Biochemist: The target is the FKBP-type PPIase domain of trigger factor from Caldicellulosiruptor bescii, and the binder is a 65-residue minibinder.

Target sequence: GDIVTIDFEGFVDGEPINGGSAKDYELTIGSNTFIPGFEEQLIGMNKGEEKEIEVTFPEDYQEPSLAGKKATFKVKVKDIKVKELP

Starting binder: SKEEAEEEARIRANIEKAANEFIKELRKEGLSKEEIIKELNEFFAIFGARFKKLQKELIEKVRAQ

The predicted pose of the binder on its target:
Amino acid sequence: GDIVTIDFEGFVDGEPINGGSAKDYELTIGSNTFIPGFEEQLIGMNKGEEKEIEVTFPEDYQEPSLAGKKATFKVKVKDIKVKELP
Amino acid sequence: SKEEAEEEARIRANIEKAANEFIKELRKEGLSKEEIIKELNEFFAIFGARFKKLQKELIEKVRAQ
């Protein structure tokens, strides 16, 4: 997968998720680094593009206070590195 | 494979860097060790479960300080 450098800020119930934001984070698309549903919504975004995505925590999530809740992430793609394999 | 291991290490290092910056901010805000640990648990909620070992390591470092 491609490597994207992103700024993101997450919100649940209209409040920022503590620690749910970062600047200049390098994410490898397809790595399953983030909770399910996050990375796939970044597919097709271009450098400089901003998007609000919605991700729902699984019902059986290990953190009960988040299980089944919807999070909104404000994501800005700052750079895209295309990973080419032989 | 070696390439897969290197990429996993890079991903883990990125998460660790972000977590350490978060801890630094929380300390600047005056949070207690227990409050920082609670915030770290929420921090790791946005990442996949395979990073639980890293989560535990960082929590133990916070407790040791």

What is the site like?

Structural biologist: It spans strands and loops, mixing aromatic residues such as target F8, Y25 and F73 with polar ones such as target N18 and T33. All structures and binding outcomes here are computed, not measured.

Biochemist: The first candidate is E7->Q + I46->M, in helices 1 and 2 of a binder with no reliable pose to begin with. Is it stronger or weaker?

Structural biologist: Neither; predicted binding is comparable. Its placement is still uncertain, and the start remains the parent sequence.

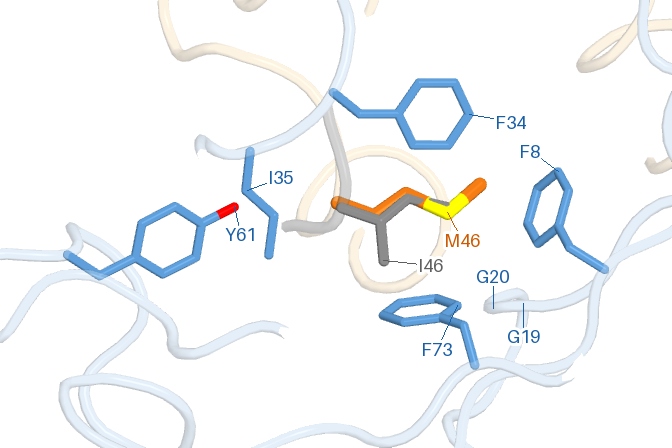
I46->M near target F8, I35 and F73, with the old side chain gray, the new one orange and target residues blue. Dashes in these pictures mark polar contacts in a single prediction; only those that persist from model to model count as bonds in the text.

Biochemist: Would I46->V + F47->K, where helix 2 meets the following loop, be preferred over the parent sequence?

Structural biologist: No, the parent is predicted to bind better. Neither has a dependable pose, so contacts cannot explain why.

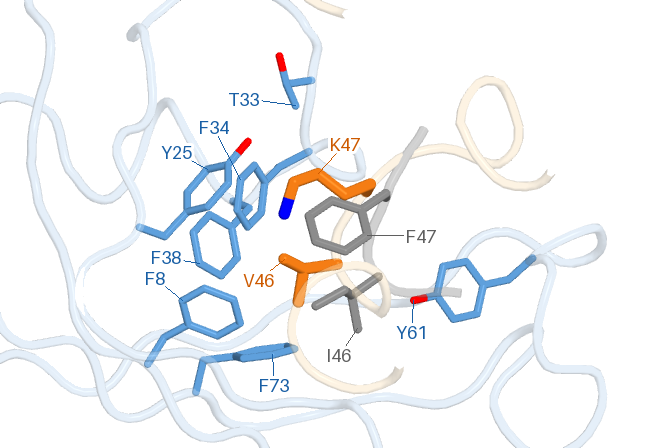
I46->V + F47->K near target F8, T33 and F34.

Biochemist: Does the binder attach better after F43->P + K52->P, in helices 2 and 3?

Structural biologist: No, it is expected to attach less well. The pose stays unresolved, but proline lacks an amide hydrogen and may disrupt either helix.

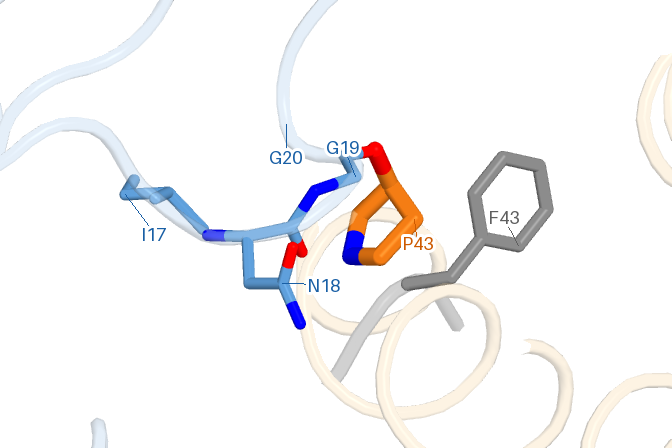
F43->P near target I17, N18 and G19.

Biochemist: Is A45->F + I46->P, at the end of helix 2, stronger or weaker?

Structural biologist: About the same in the prediction, again without contacts to interpret. The parent sequence stays.

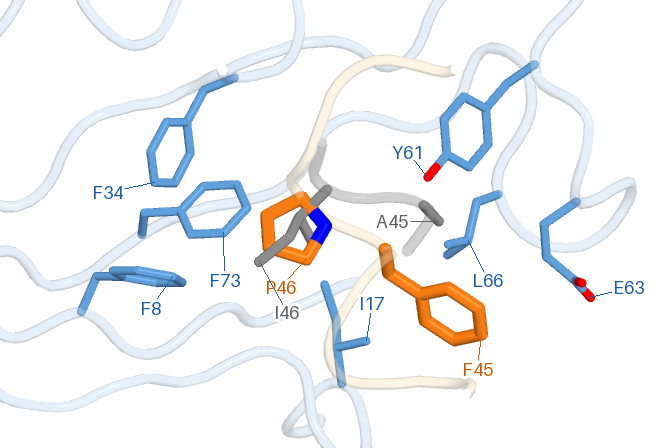
A45->F + I46->P near target F8, Y61 and F73.

Biochemist: Would G48->S, in the loop after helix 2, be preferred?

Structural biologist: Yes, it is predicted to bind better and becomes the parent sequence. A defined pose appears, with a backbone-to-backbone hydrogen bond from binder S48 to target T33. Serine is less flexible than glycine, so it may steady the loop while adding little bulk.

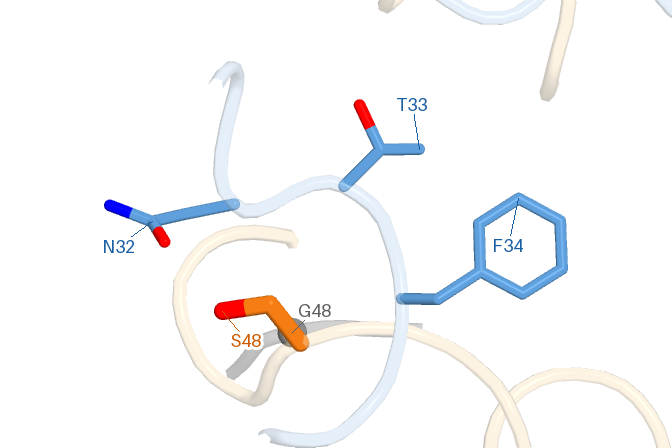
G48->S near target N32, T33 and F34.

Biochemist: Next is F22->I + F43->Y + I46->R. Binder F22, in helix 1, and F43 rest against target G19. Binder I46 touches target F8, G20 and F73 and pairs backbones with target I35. Does it attach better?

Structural biologist: No, predicted attachment is far worse, and the pose is lost. Burying a charged arginine among aromatics is a plausible cause, though the mutations are not separated.

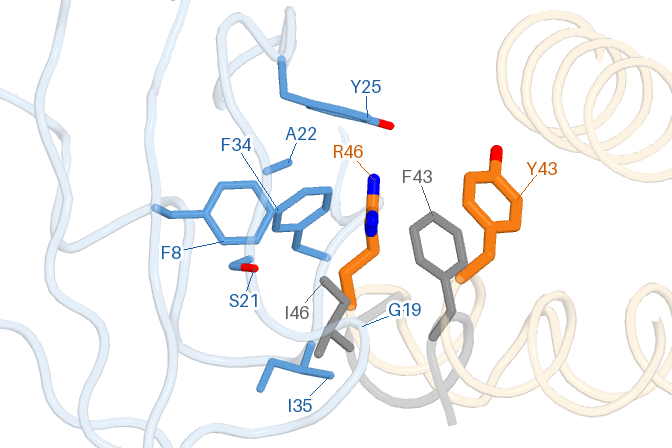
F43->Y + I46->R near target F8, G19 and I35.

Biochemist: S48->L changes the residue bonded to the backbone of target T33. Stronger or weaker?

Structural biologist: Far weaker, by prediction, with no reliable placement. Leucine has the same backbone groups, so its bulky, nonpolar side chain probably fits this loop poorly.

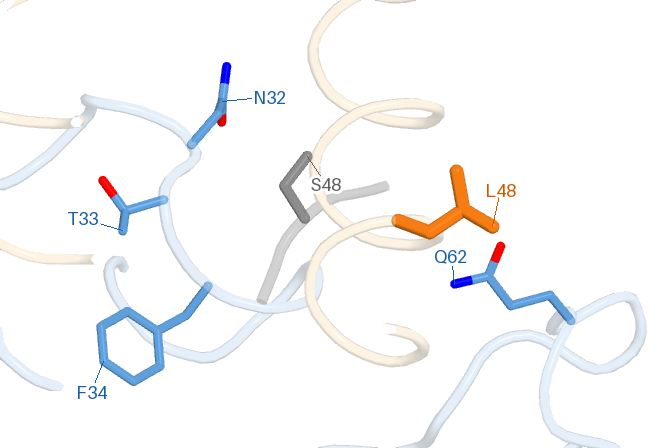
S48->L laid onto the parent's pose, near target N32, T33 and F34.

Biochemist: Would E3->Y + N14->Q, in helix 1, be preferred? Binder E3 has no steady partner, while N14 touches target Y25 and hydrogen-bonds to the backbone of target E26.

Structural biologist: Yes, modelled binding improves, and both carry forward. Binder Y3 packs against and hydrogen-bonds to target K83. The longer Q14 keeps the old contacts and adds packing with target E26, while binder R10 gains a hydrogen bond to target T28. Either mutation may help anchor the helix.

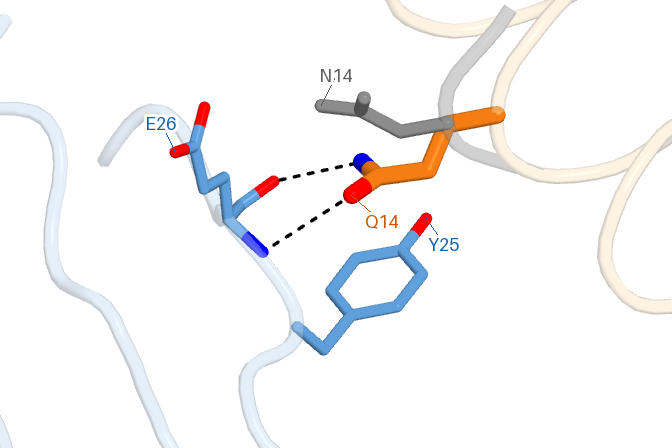
N14->Q near target Y25 and E26.

Biochemist: Does E39->Y + A45->G, in helix 2, improve attachment? Binder E39 touches and hydrogen-bonds to target N18, and the backbone of A45 bonds to target Y61.

Structural biologist: Yes, it is predicted to attach better, and both join the parent sequence. Binder Y39 keeps the packing without the hydrogen bond, G45 keeps its backbone bond, and E42 gains a hydrogen bond to target S65. The helix may sit more favorably, but neither mutation can take sole credit.

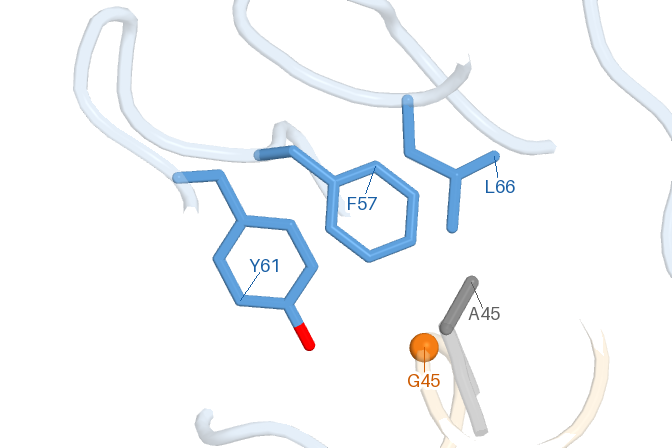
A45->G near target F57, Y61 and L66.

Biochemist: Is F22->P + S48->V stronger or weaker? Binder F22 now lies against target N18 and G19, and S48 bonds to target T33.

Structural biologist: Far weaker in the model. Binder P22 has no lasting contact, while V48 keeps the bond and touches target N32 and T33. Despite gains elsewhere, binder I46 loses target I17 and F73. Proline may distort helix 1, or branched valine may shift the loop.

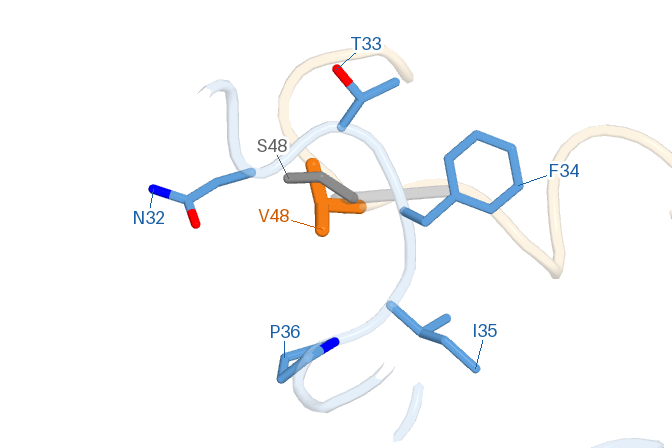
S48->V near target N32, T33 and F34.

Biochemist: Would K28->E be preferred? That helix 1 lysine has no steady target contact.

Structural biologist: No, neither is predicted to bind better, so the parent sequence stays. Glutamate also finds no partner, which probably explains why reversing the charge matters little.

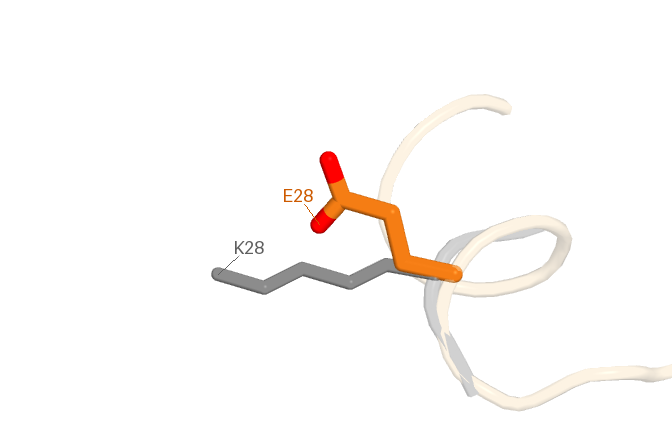
K28->E, with no target residue close enough to draw.

Biochemist: Does Y39->L + S48->L attach better? The old residues meet target N18 and T33, respectively.

Structural biologist: No, computed attachment is far poorer, and the pose becomes uncertain. S48->L does that alone, so the effect of Y39->L is unknown.

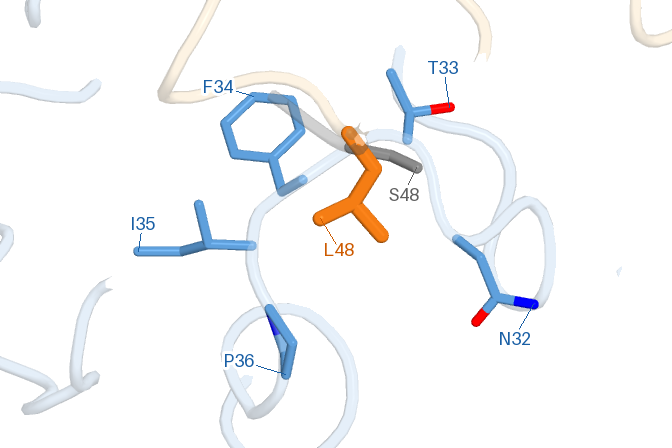
S48->L near target N32, T33 and I35.

Biochemist: Consider I11->M + N41->S + F43->T. Binder I11, in helix 1, packs against target T33; in helix 2, N41 grazes target E63 and F43 meets target G19. Stronger or weaker?

Structural biologist: Far weaker, the prediction says, with no settled pose. Losing the aromatic ring or reshaping the side chain against target T33 could spoil the packing.

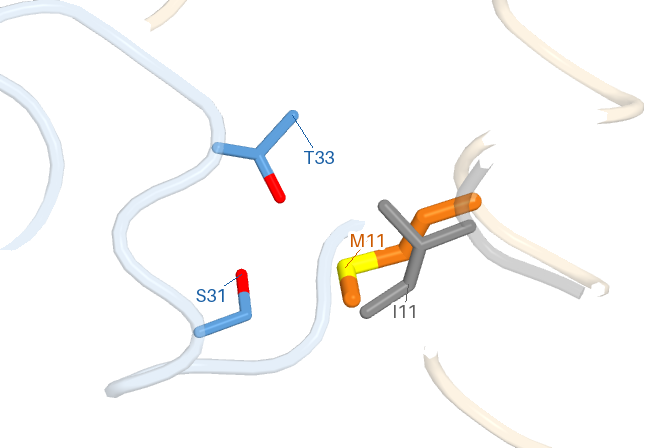
I11->M near target S31 and T33.

Biochemist: Would F22->L + R50->P be preferred? Binder F22 touches target N18 and G19, and R50, in the loop, hydrogen-bonds to the backbones of target S31 and N32.

Structural biologist: No, the parent is predicted to bind far better. Binder L22 retains only target G19, P50 loses both bonds, and E42 loses one to target N18. New hydrogen bonds from binder F47 and S48 suggest a rearranged loop that fails to compensate.

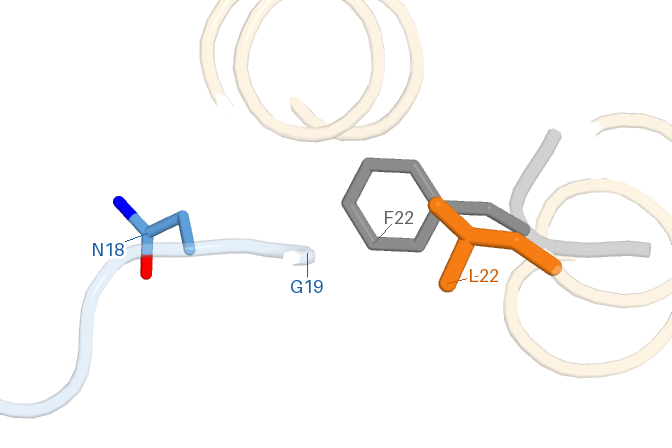
F22->L near target N18 and G19.

Biochemist: Does Q14->E + G45->P attach better? Binder Q14 engages target Y25 and E26, and the backbone of G45 bonds to target Y61.

Structural biologist: No, it is expected to attach far less well and has no trustworthy pose. Glutamate may be repelled by target E26, or proline may deform the end of helix 2.

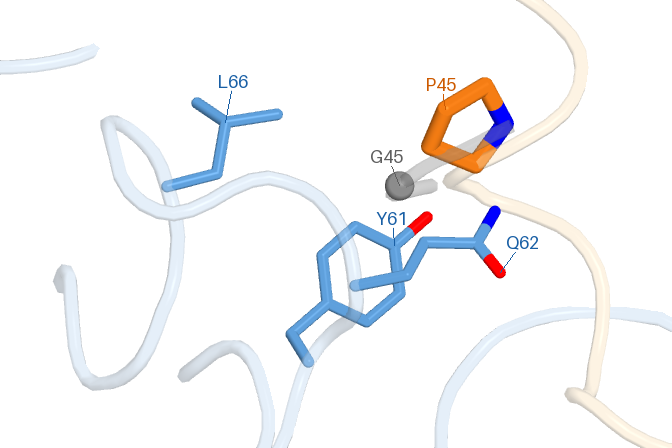
G45->P near target Y61, Q62 and L66.

Biochemist: Is I15->V + I46->W stronger or weaker? Binder I15, in helix 1, brushes target Y25 and T33, while binder I46 nestles among target F8, I17, G20 and F73.

Structural biologist: Far weaker in the prediction. Binder V15 keeps the light contacts, and W46 reaches target V12, F57, L66 and A71 but loses target F8. Binder E7, I11 and E42 lose contacts with target T28, T33 and N18, respectively, so the large ring may pry the interface apart.

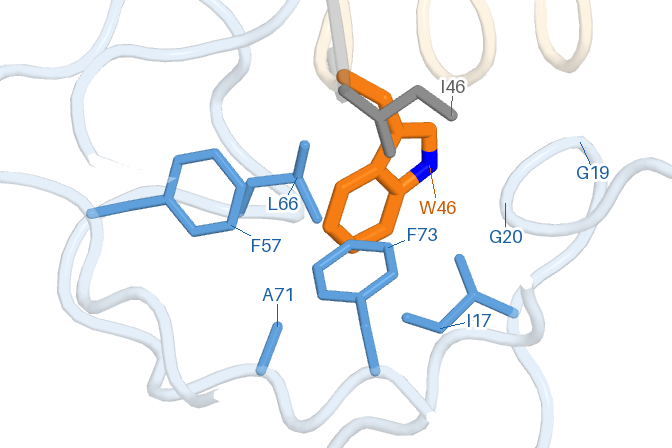
I46->W near target I17, F57, L66 and F73.

Biochemist: Would Q14->K + G45->P be preferred? In the parent sequence, Q14 still meets target Y25 and E26, and the backbone of G45 bonds to target Y61.

Structural biologist: No, the parent is predicted to bind far better, and this candidate has no clear pose. Lysine fares like the oppositely charged glutamate, which points toward the shared proline, although binder position 14 might tolerate neither charge.

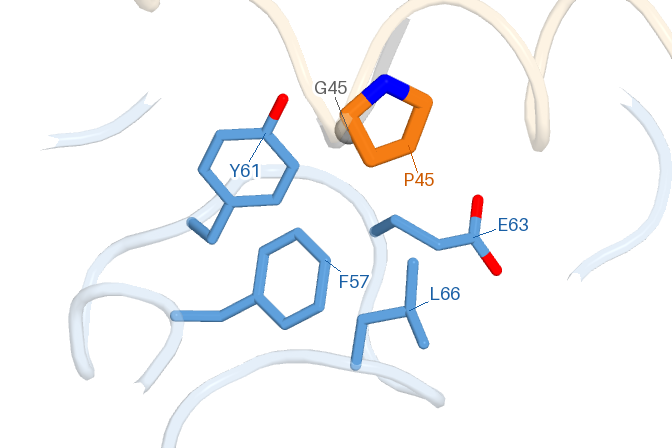
G45->P near target F57, Y61 and E63.

Biochemist: Does A18->M + F22->D + E57->K attach better? Binder A18, in helix 1, and E57, in helix 3, lack steady contacts, while F22 rests on target N18 and G19.

Structural biologist: Yes, predicted attachment improves, and all three are kept. Binder M18 packs against target Y25, D22 only grazes target G19, and K57 has no steady partner. Binder E7 gains packing with target T28, and Y39 touches target G19 and hydrogen-bonds to its backbone. Methionine may fill a gap while the smaller aspartate makes room for the tyrosine, but no mutation is isolated.

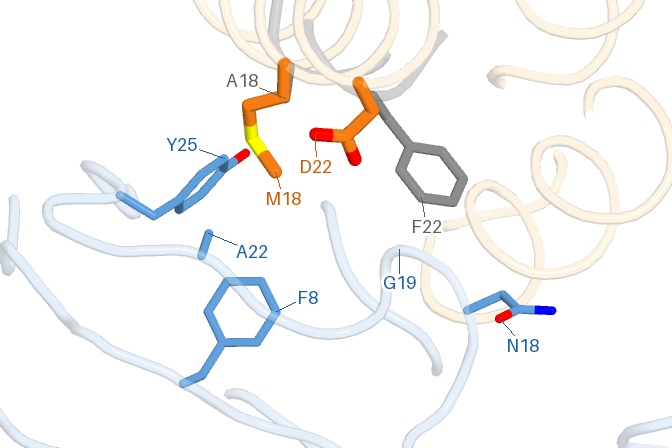
A18->M + F22->D near target N18, G19 and Y25.

Biochemist: Which design is best overall?

Structural biologist: That one, with a confident modelled interface and far better predicted binding than the start: SKYEAEEEARIRAQIEKMANEDIKELRKEGLSKEEIIKYLNEFFGIFSARFKKLQKKLIEKVRAQ

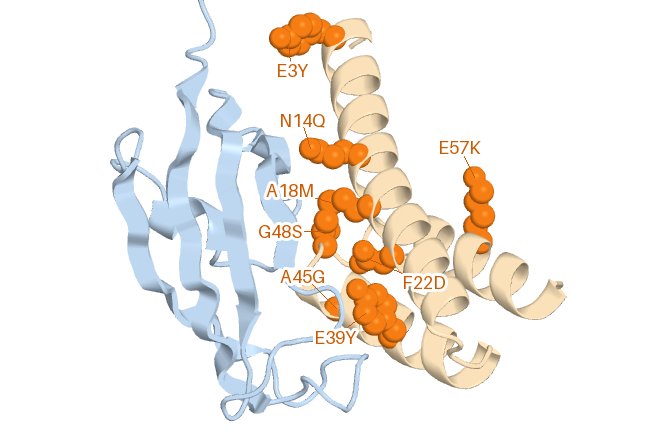
The final complex, with the target pale blue, the binder pale orange and side chains that differ from the start as orange spheres.

Biochemist: What does this target want from a binder?

Structural biologist: The predictions favor a medium-sized hydrophobic residue at binder position 46, with isoleucine against target F8, I17 and F73, and a small serine at 48, the only gain isolated by a single mutation. Binder F43, G45, I46 and S48 use their backbones to hydrogen-bond with target N18, Y61, I35 and T33, respectively.

Around that core, they favor nonpolar packing from binder I11, F47 and F51 on target T33 and from M18 on target Y25, with tyrosines at 3 and 39 against target K83 and N18. Binder E7, Q14, E42, R50 and K52 supply long polar side chains for hydrogen bonds.

They disfavor leucine at binder position 48. With less certainty, because the mutations come in groups, they also disfavor valine there, arginine or tryptophan at 46, replacing F43 or F47, and proline at 22, 45 or 50.